# A minibinder against a CHC2-type zinc finger protein

The target was a CHC2-type zinc finger domain-containing protein from unclassified Deltaproteobacteria, possibly just one domain of it. Its site was largely helical, mixing hydrophobic and polar side chains.

Target sequence: MNRVSDKYLRDLLREVVSLRANNCCEWPGCKNTECDPHHFFTKDNLSIRYSPESCLWLCQSHHTGRISAHSQPKIFEAMIIYYQVRTIEWLQEVIVRKNQIITVAPEIYREEQKEKLLAELKRLGIRGWRP

Starting binder, 73 residues: QRRRERVRRERRRLRDPRRRLERLRARARAEERRSSGSGSSSSSRVARELLSLLNYIAVAFDIIEEALEELEQ

Predicted complex (target, then binder):
Amino acid sequence: MNRVSDKYLRDLLREVVSLRANNCCEWPGCKNTECDPHHFFTKDNLSIRYSPESCLWLCQSHHTGRISAHSQPKIFEAMIIYYQVRTIEWLQEVIVRKNQIITVAPEIYREEQKEKLLAELKRLGIRGWRP
Amino acid sequence: QRRRERVRRERRRLRDPRRRLERLRARARAEERRSSGSGSSSSSRVARELLSLLNYIAVAFDIIEEALEELEQ
């Protein structure tokens, strides 16, 4: 059918989130560059699974460590708002997005997400990106 | 020494986000009531979820402000 796989989209998402964050951990005050995308709400939710707006770029320590987004989600959420890494308006937008219902066929949805992610890469200065 | 001045700057910087938080909480509360009265369960669910998270963040703000106040003393 088509070649837009879940893995292809996750790789694109990773590139967008990394570039948007200048490849620097987004935990307040952190400068680590070895990071992964962290979904603010579960990525099992299709409406946000490939959404860069729903992600932060976090190093291992702040993603899955002892004091991290996974182990202390309440502290994490407060910290990113308190130190203005993200805004209250952003939080509202992500909640609205995660509550959207996806009504198109999976193949069509993935093609749409590919187009959005490639457009975002282009906006961030990457042209002709090919996985 | 310079710690108290830094803490005061941090508290001043954060005043605006707290006002925006309170405005959004009030709006979410009003939206929840309107949605409940109309019988729209999906709109009411979004408003409840938003309000729940904003209330939680407000509590965390209080904890952070209290810690900053303690350092100022």

All structures and changes in binding came from computation, not experiment. The binder met the site with two helices, and each mutant was compared with the parent sequence, the best design up to that point.

## The borders of the site

Asp16 to Arg with Pro17 to Gln was expected to leave the complex about as stable as before. Binder position 16 made no lasting contact in either form. Pro17 had rested against target Gln84, whereas glutamine only grazed that residue and its neighbours. The proline contact appeared dispensable, and the parent sequence stayed.

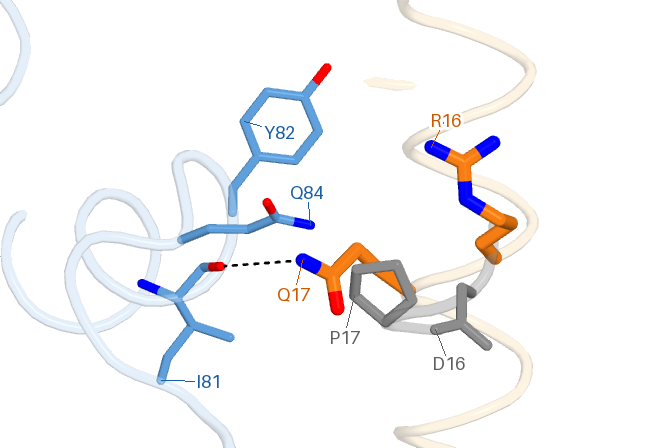
Pro17 to Gln and Asp16 to Arg are shown near target Ile81, Tyr82 and Gln84, with old side chains gray, new ones orange and target residues blue. Throughout, dashed lines are the polar contacts of just the one model drawn; the text counts only contacts that most of the models share.

The mutant combining Arg29 to Glu, Tyr56 to Gly and Glu66 to Ala was predicted to be essentially neutral and was not retained. Binder positions 29 and 66 lay outside the interface. Tyr56 had leaned on target Lys74 and hydrogen-bonded to its backbone, and glycine did neither. The salt bridge from binder Arg20 to target Glu89 also vanished, suggesting that neither polar link was essential.

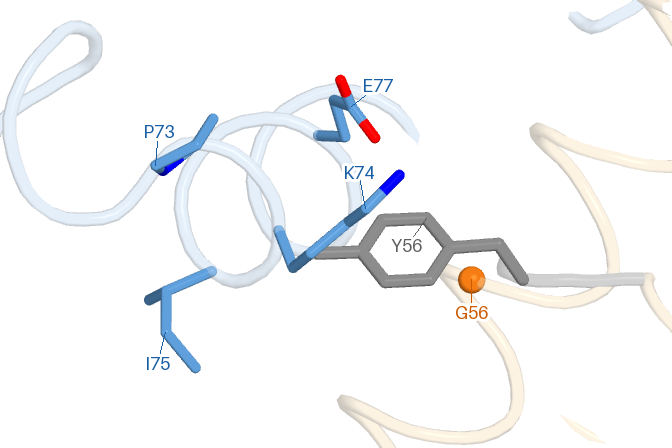
Tyr56 to Gly is shown beside target Pro73, Lys74, Ile75 and Glu77.

With Leu54 to Ala and Ile64 to Val, predicted affinity fell, and the pair was discarded. In the binder's second helix, Leu54 had brushed target Ile88 and Leu91, while Ile64 had lain against target Tyr82. Both substitutions removed hydrophobic bulk, a possible cause, but the mutant could not be placed reliably enough to read its contacts.

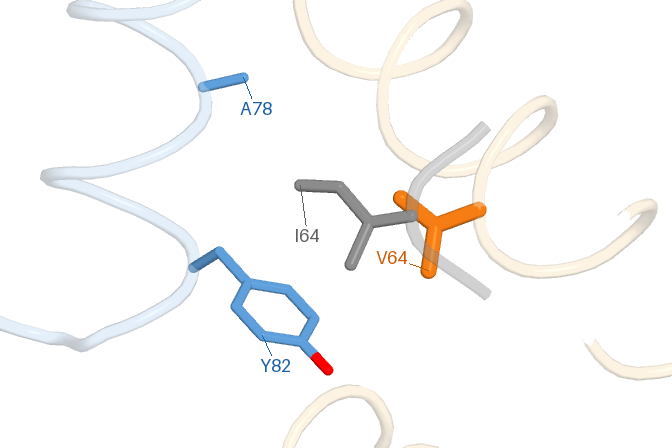
Ile64 to Val is shown near target Ala78 and Tyr82.

## The central face, from Lys74 to Ile95 of the target

Leu24 to Met with Tyr56 to Val was expected to strengthen the complex greatly, and this mutant became the parent sequence. Met24, in the binder's first helix, kept leucine's contact with target Ile88. Val56 still touched target Lys74, without the hydrogen bond. Elsewhere, binder Phe61 and Ile64 reached target Ala78, and Ile64 also met target Met79, while binder Leu53 left target Ile95. Flexible methionine and compact valine may have let the helices settle differently, though their contributions could not be separated.

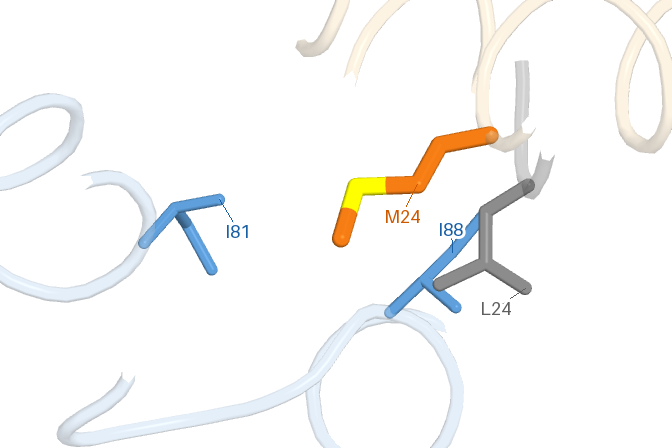
Leu24 to Met is shown near target Ile81 and Ile88, with the old binder laid onto the new pose.

Arg20 to Asn with Leu53 to His was judged beneficial to predicted binding, and both entered the parent sequence. Binder Arg20 no longer had a stable partner, and asparagine merely skimmed target Ile88 and Glu89. Leu53 had touched target Phe40 and Leu91, whereas His53 lay against target Phe41, Glu77, Leu91 and Ile95 and hydrogen-bonded to Glu77. A ring that can both fill space and donate a hydrogen bond plausibly suited this partly charged patch.

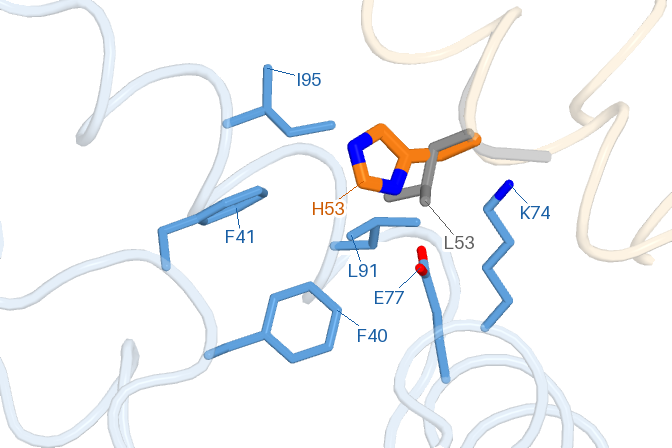
Leu53 to His is shown among target Phe40, Phe41, Lys74, Glu77, Leu91 and Ile95.

As a result of Glu49 to Lys, Leu50 to Ile and Leu54 to Met, computed affinity dropped sharply, and the mutant was rejected. Binder Glu49 had formed a salt bridge with target Lys98. Lysine kept a hydrogen bond to target Asn99 but put two positive charges close together. Ile50 retained target Ile95 while losing Leu91 and Gln92, both of which Met54 reached in addition to Ile88. Repulsion and poorer packing at position 50 probably outweighed those gains.

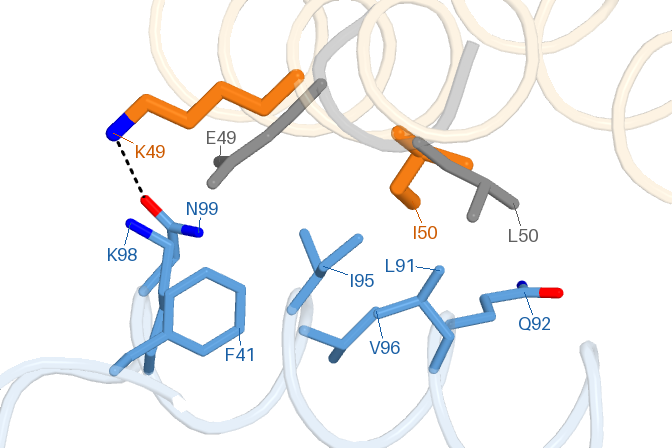
Glu49 to Lys and Leu50 to Ile are shown near target Leu91, Gln92, Ile95, Lys98 and Asn99.

## The second binder helix and its surroundings

Leu14 to Ser, Val46 to Gln and Ile57 to Leu were together expected to leave binding much the same, so the parent sequence stood. Binder position 14 lost a backbone hydrogen bond to target Gln84, and position 46 shifted from target Asn99 to Val96. Leu57 preserved isoleucine's contacts with target Glu77 and Ala78 and added Ile81, as might suit a hydrophobic residue of equal size.

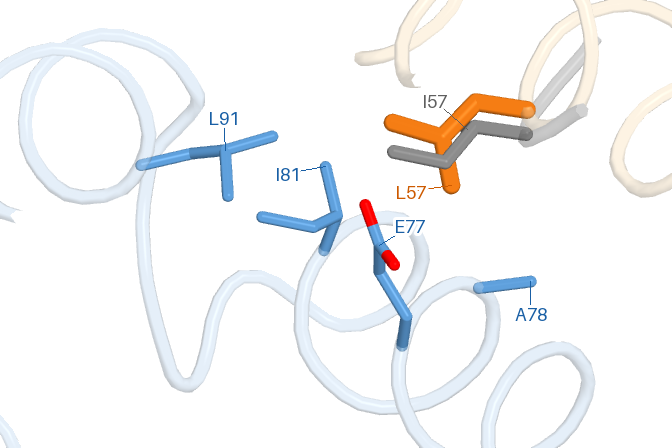
Ile57 to Leu is shown beside target Glu77, Ala78, Ile81 and Leu91.

For Ala60 to Ser with Phe61 to Asn, the predicted effect was severely detrimental, and neither was kept. Serine, like alanine, only skirted target Lys74, Ile75 and Ala78. Binder Phe61, however, had covered target Ala78, Ile81 and Tyr82, a surface that the small, polar asparagine scarcely reached. Loss of that hydrophobic cover was the likelier cause.

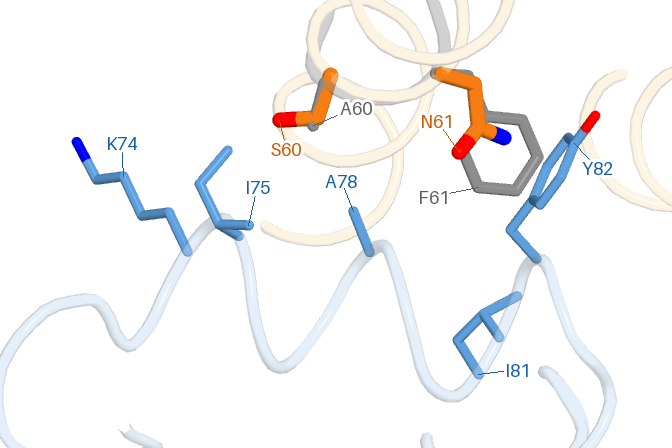
Phe61 to Asn and Ala60 to Ser are shown facing target Lys74, Ile75, Ala78, Ile81 and Tyr82.

Following Glu31 to Leu, Gly39 to Pro and Val46 to Ala, modelled affinity declined, and the parent sequence remained. Binder position 31, in the first helix, and position 39, in the loop, had no persistent target contacts before or after. Ala46 gave up valine's contact with target Asn99 and only brushed Ile95 and Val96. Proline might have constrained the loop, but the contacts did not establish a cause.

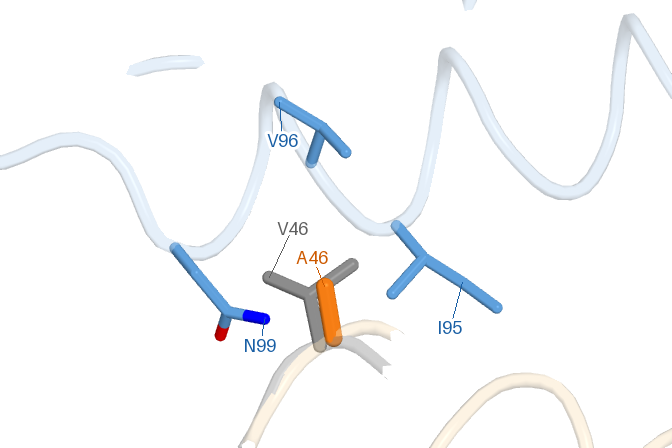
Val46 to Ala is shown near target Ile95, Val96 and Asn99.

Val46 to Ala with Ala60 to Val was expected to leave the complex roughly unchanged and was not adopted. Binder position 46 again loosened its hold on target Asn99. Val60 made fuller contact than alanine with target Ile75 and Ala78, but binder Ile64 lost Ala78, so one contact may simply have replaced another.

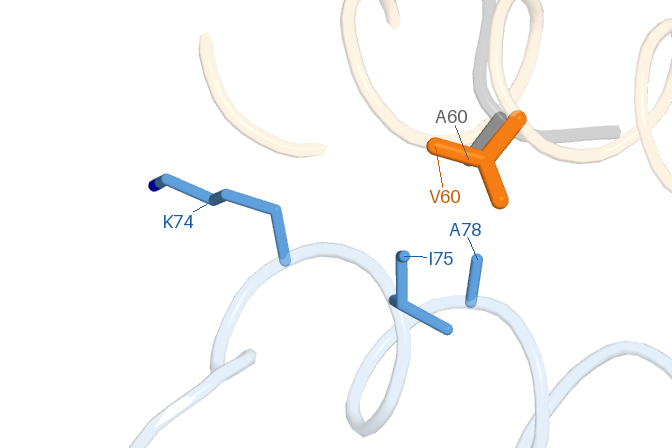
Ala60 to Val is shown beside target Lys74, Ile75 and Ala78.

The mutant pairing Glu10 to Ser with Val46 to Ala was predicted to be inconsequential and was also set aside. Neither residue at binder position 10 engaged the target consistently, and Ala46 again exchanged target Asn99 for glancing contacts. With alanine now tolerated twice, the earlier decline more probably arose from Leu31 or Pro39.

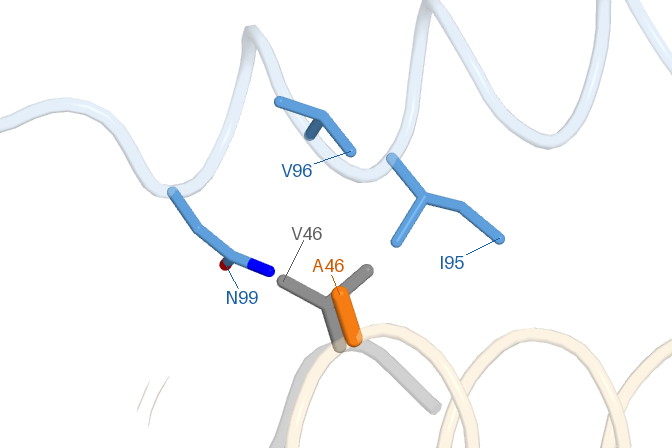
Val46 to Ala is shown alongside target Ile95, Val96 and Asn99.

## The surface around target Tyr82 and Ile88

With Val46 to Met and Phe61 to Glu, much of the predicted affinity was lost, and the mutant was dropped. Met46 kept target Asn99 and added Val96. Glu61 held none of phenylalanine's contacts with target Ala78, Ile81 and Tyr82, and binder Ile64 and Glu65 each lost a contact too. Since position 46 had tolerated other residues, the likely fault was a carboxylate facing a hydrophobic patch.

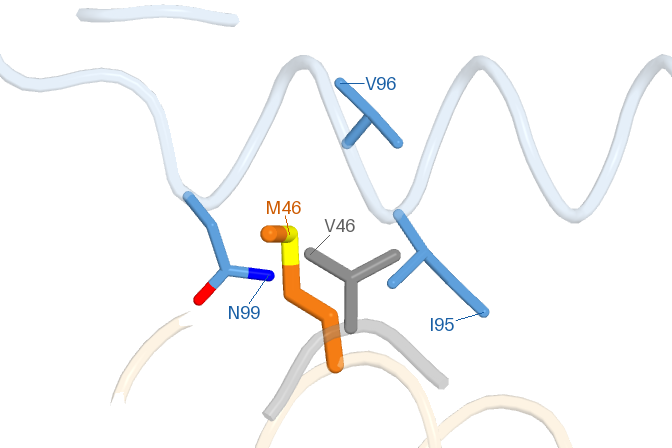
Val46 to Met is shown near target Ile95, Val96 and Asn99.

Leu21 to Phe with Phe61 to Thr was expected to weaken the complex greatly, leaving the parent sequence in place. Binder position 21 moved from target Ile88 to Ile81 and Tyr82, while Thr61 retained only Tyr82. A ring supplied from the first helix apparently could not replace the one removed from the second, although leaving Ile88 may have carried its own cost.

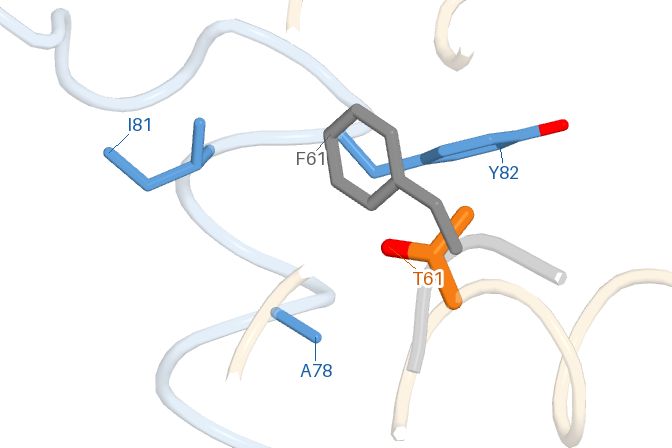
Phe61 to Thr is shown facing target Ala78, Ile81 and Tyr82.

Pro17 to Ala, Asn20 to Pro and Ser42 to Glu were jointly predicted to be beneficial and gave a new parent sequence. Ala17 touched target Tyr82, as proline had in this parent. Pro20 grazed target Ile88 much as asparagine had, and Glu42 brushed target Asn99, where serine had lacked a partner. Binder Glu10 gained hydrogen bonds to target Tyr82, and binder Arg13 came to lie against it, although contacts with target Leu91 and Ala78 thinned. Relocating a proline may have adjusted the first helix, but no substitution was tested alone.

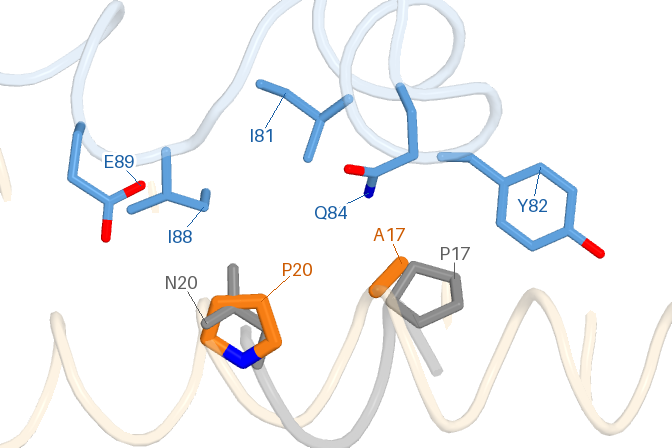
Pro17 to Ala and Asn20 to Pro are shown near target Ile81, Tyr82, Gln84, Ile88 and Glu89.

After Arg13 to Gly and Leu54 to Phe, computed affinity fell, and neither was retained. Binder Arg13 had lain along target Tyr82 and Tyr83, contacts that glycine lost. Phe54 kept target Ile88 and added Leu91. The decline could have reflected the missing arginine, glycine's low helix propensity or an awkward fit of the larger ring.

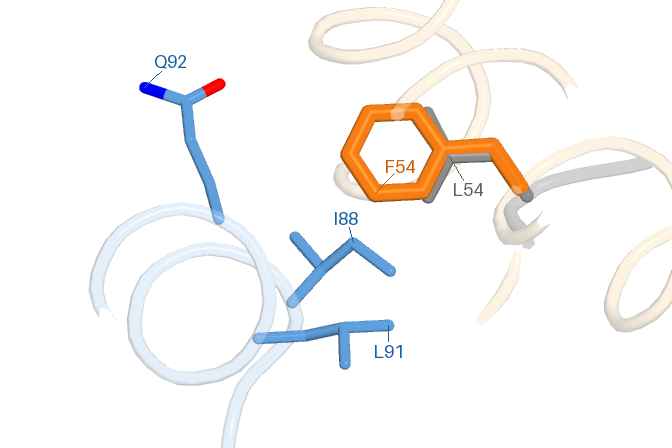
Leu54 to Phe is shown beside target Ile88, Leu91 and Gln92.

Met24 to Leu, His53 to Leu and Ile57 to Val were expected to weaken the complex markedly and were rejected. Binder Leu24 kept target Ile88 and Gln92 but lost Glu89. Leu53 added target Leu91 yet could not hydrogen-bond to Glu77, and the shorter Val57 lost target Ala78. Two of these substitutions reversed parts of earlier gains, consistent with roles for methionine and histidine, though the valine might also have contributed.

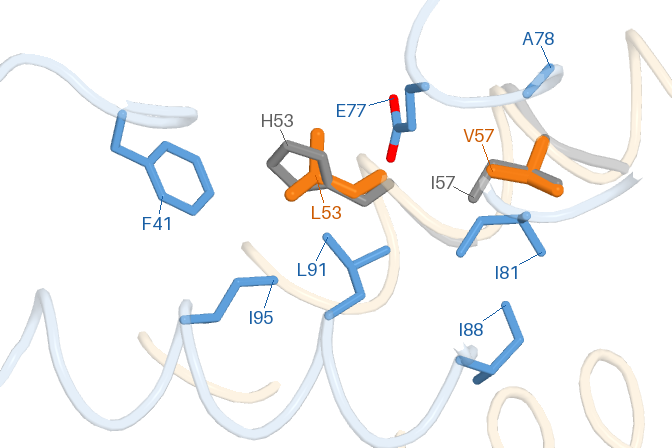
His53 to Leu and Ile57 to Val are shown among target Phe41, Glu77, Ala78, Ile81, Leu91 and Ile95.

## The assembled interface

The best design carried Ala17, Pro20, Met24, Glu42, His53 and Val56. It was predicted to bind far better than the starting binder, with a confidently modelled interface.

Final sequence: QRRRERVRRERRRLRDARRPLERMRARARAEERRSSGSGSSESSRVARELLSHLNVIAVAFDIIEEALEELEQ

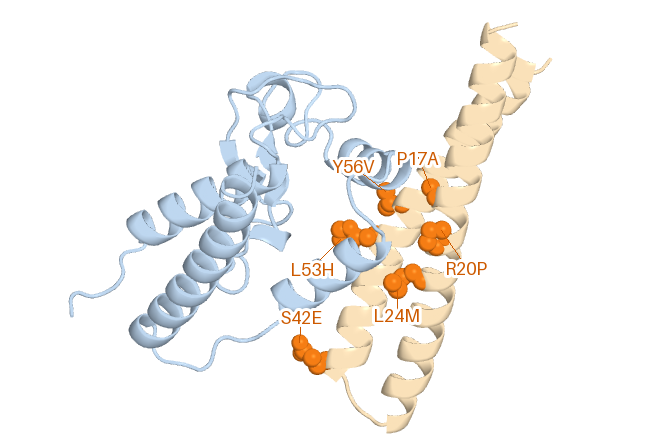
The whole final complex is shown with the target pale blue, the binder pale orange and side chains differing from the start as orange spheres.

The predictions favored hydrophobic cover along the target's helical face, with polar groups matched to specific partners. Target Tyr82 was surrounded by binder Phe61, Ile64, Arg13, Leu14 and Ala17, with hydrogen bonds from Glu10. Target Ile88 was met by binder Leu21, Met24 and Leu54, and target Gln92 and Ile95 by Leu50. Compact Val56 suited target Lys74, and either isoleucine or leucine served at binder position 57. The favored polar pairings were binder His53 with target Glu77 and binder Glu49 with target Lys98 and Asn99, while binder position 46 was permissive.

Because substitutions came in groups, these preferences remained inferences. The clearest thing to avoid was a small polar or charged residue in place of binder Phe61, since every such mutant lost much predicted affinity. The predictions also argued against a positive charge facing target Lys98, and against replacing binder Leu54, where alanine, methionine and phenylalanine each appeared only in poorer designs.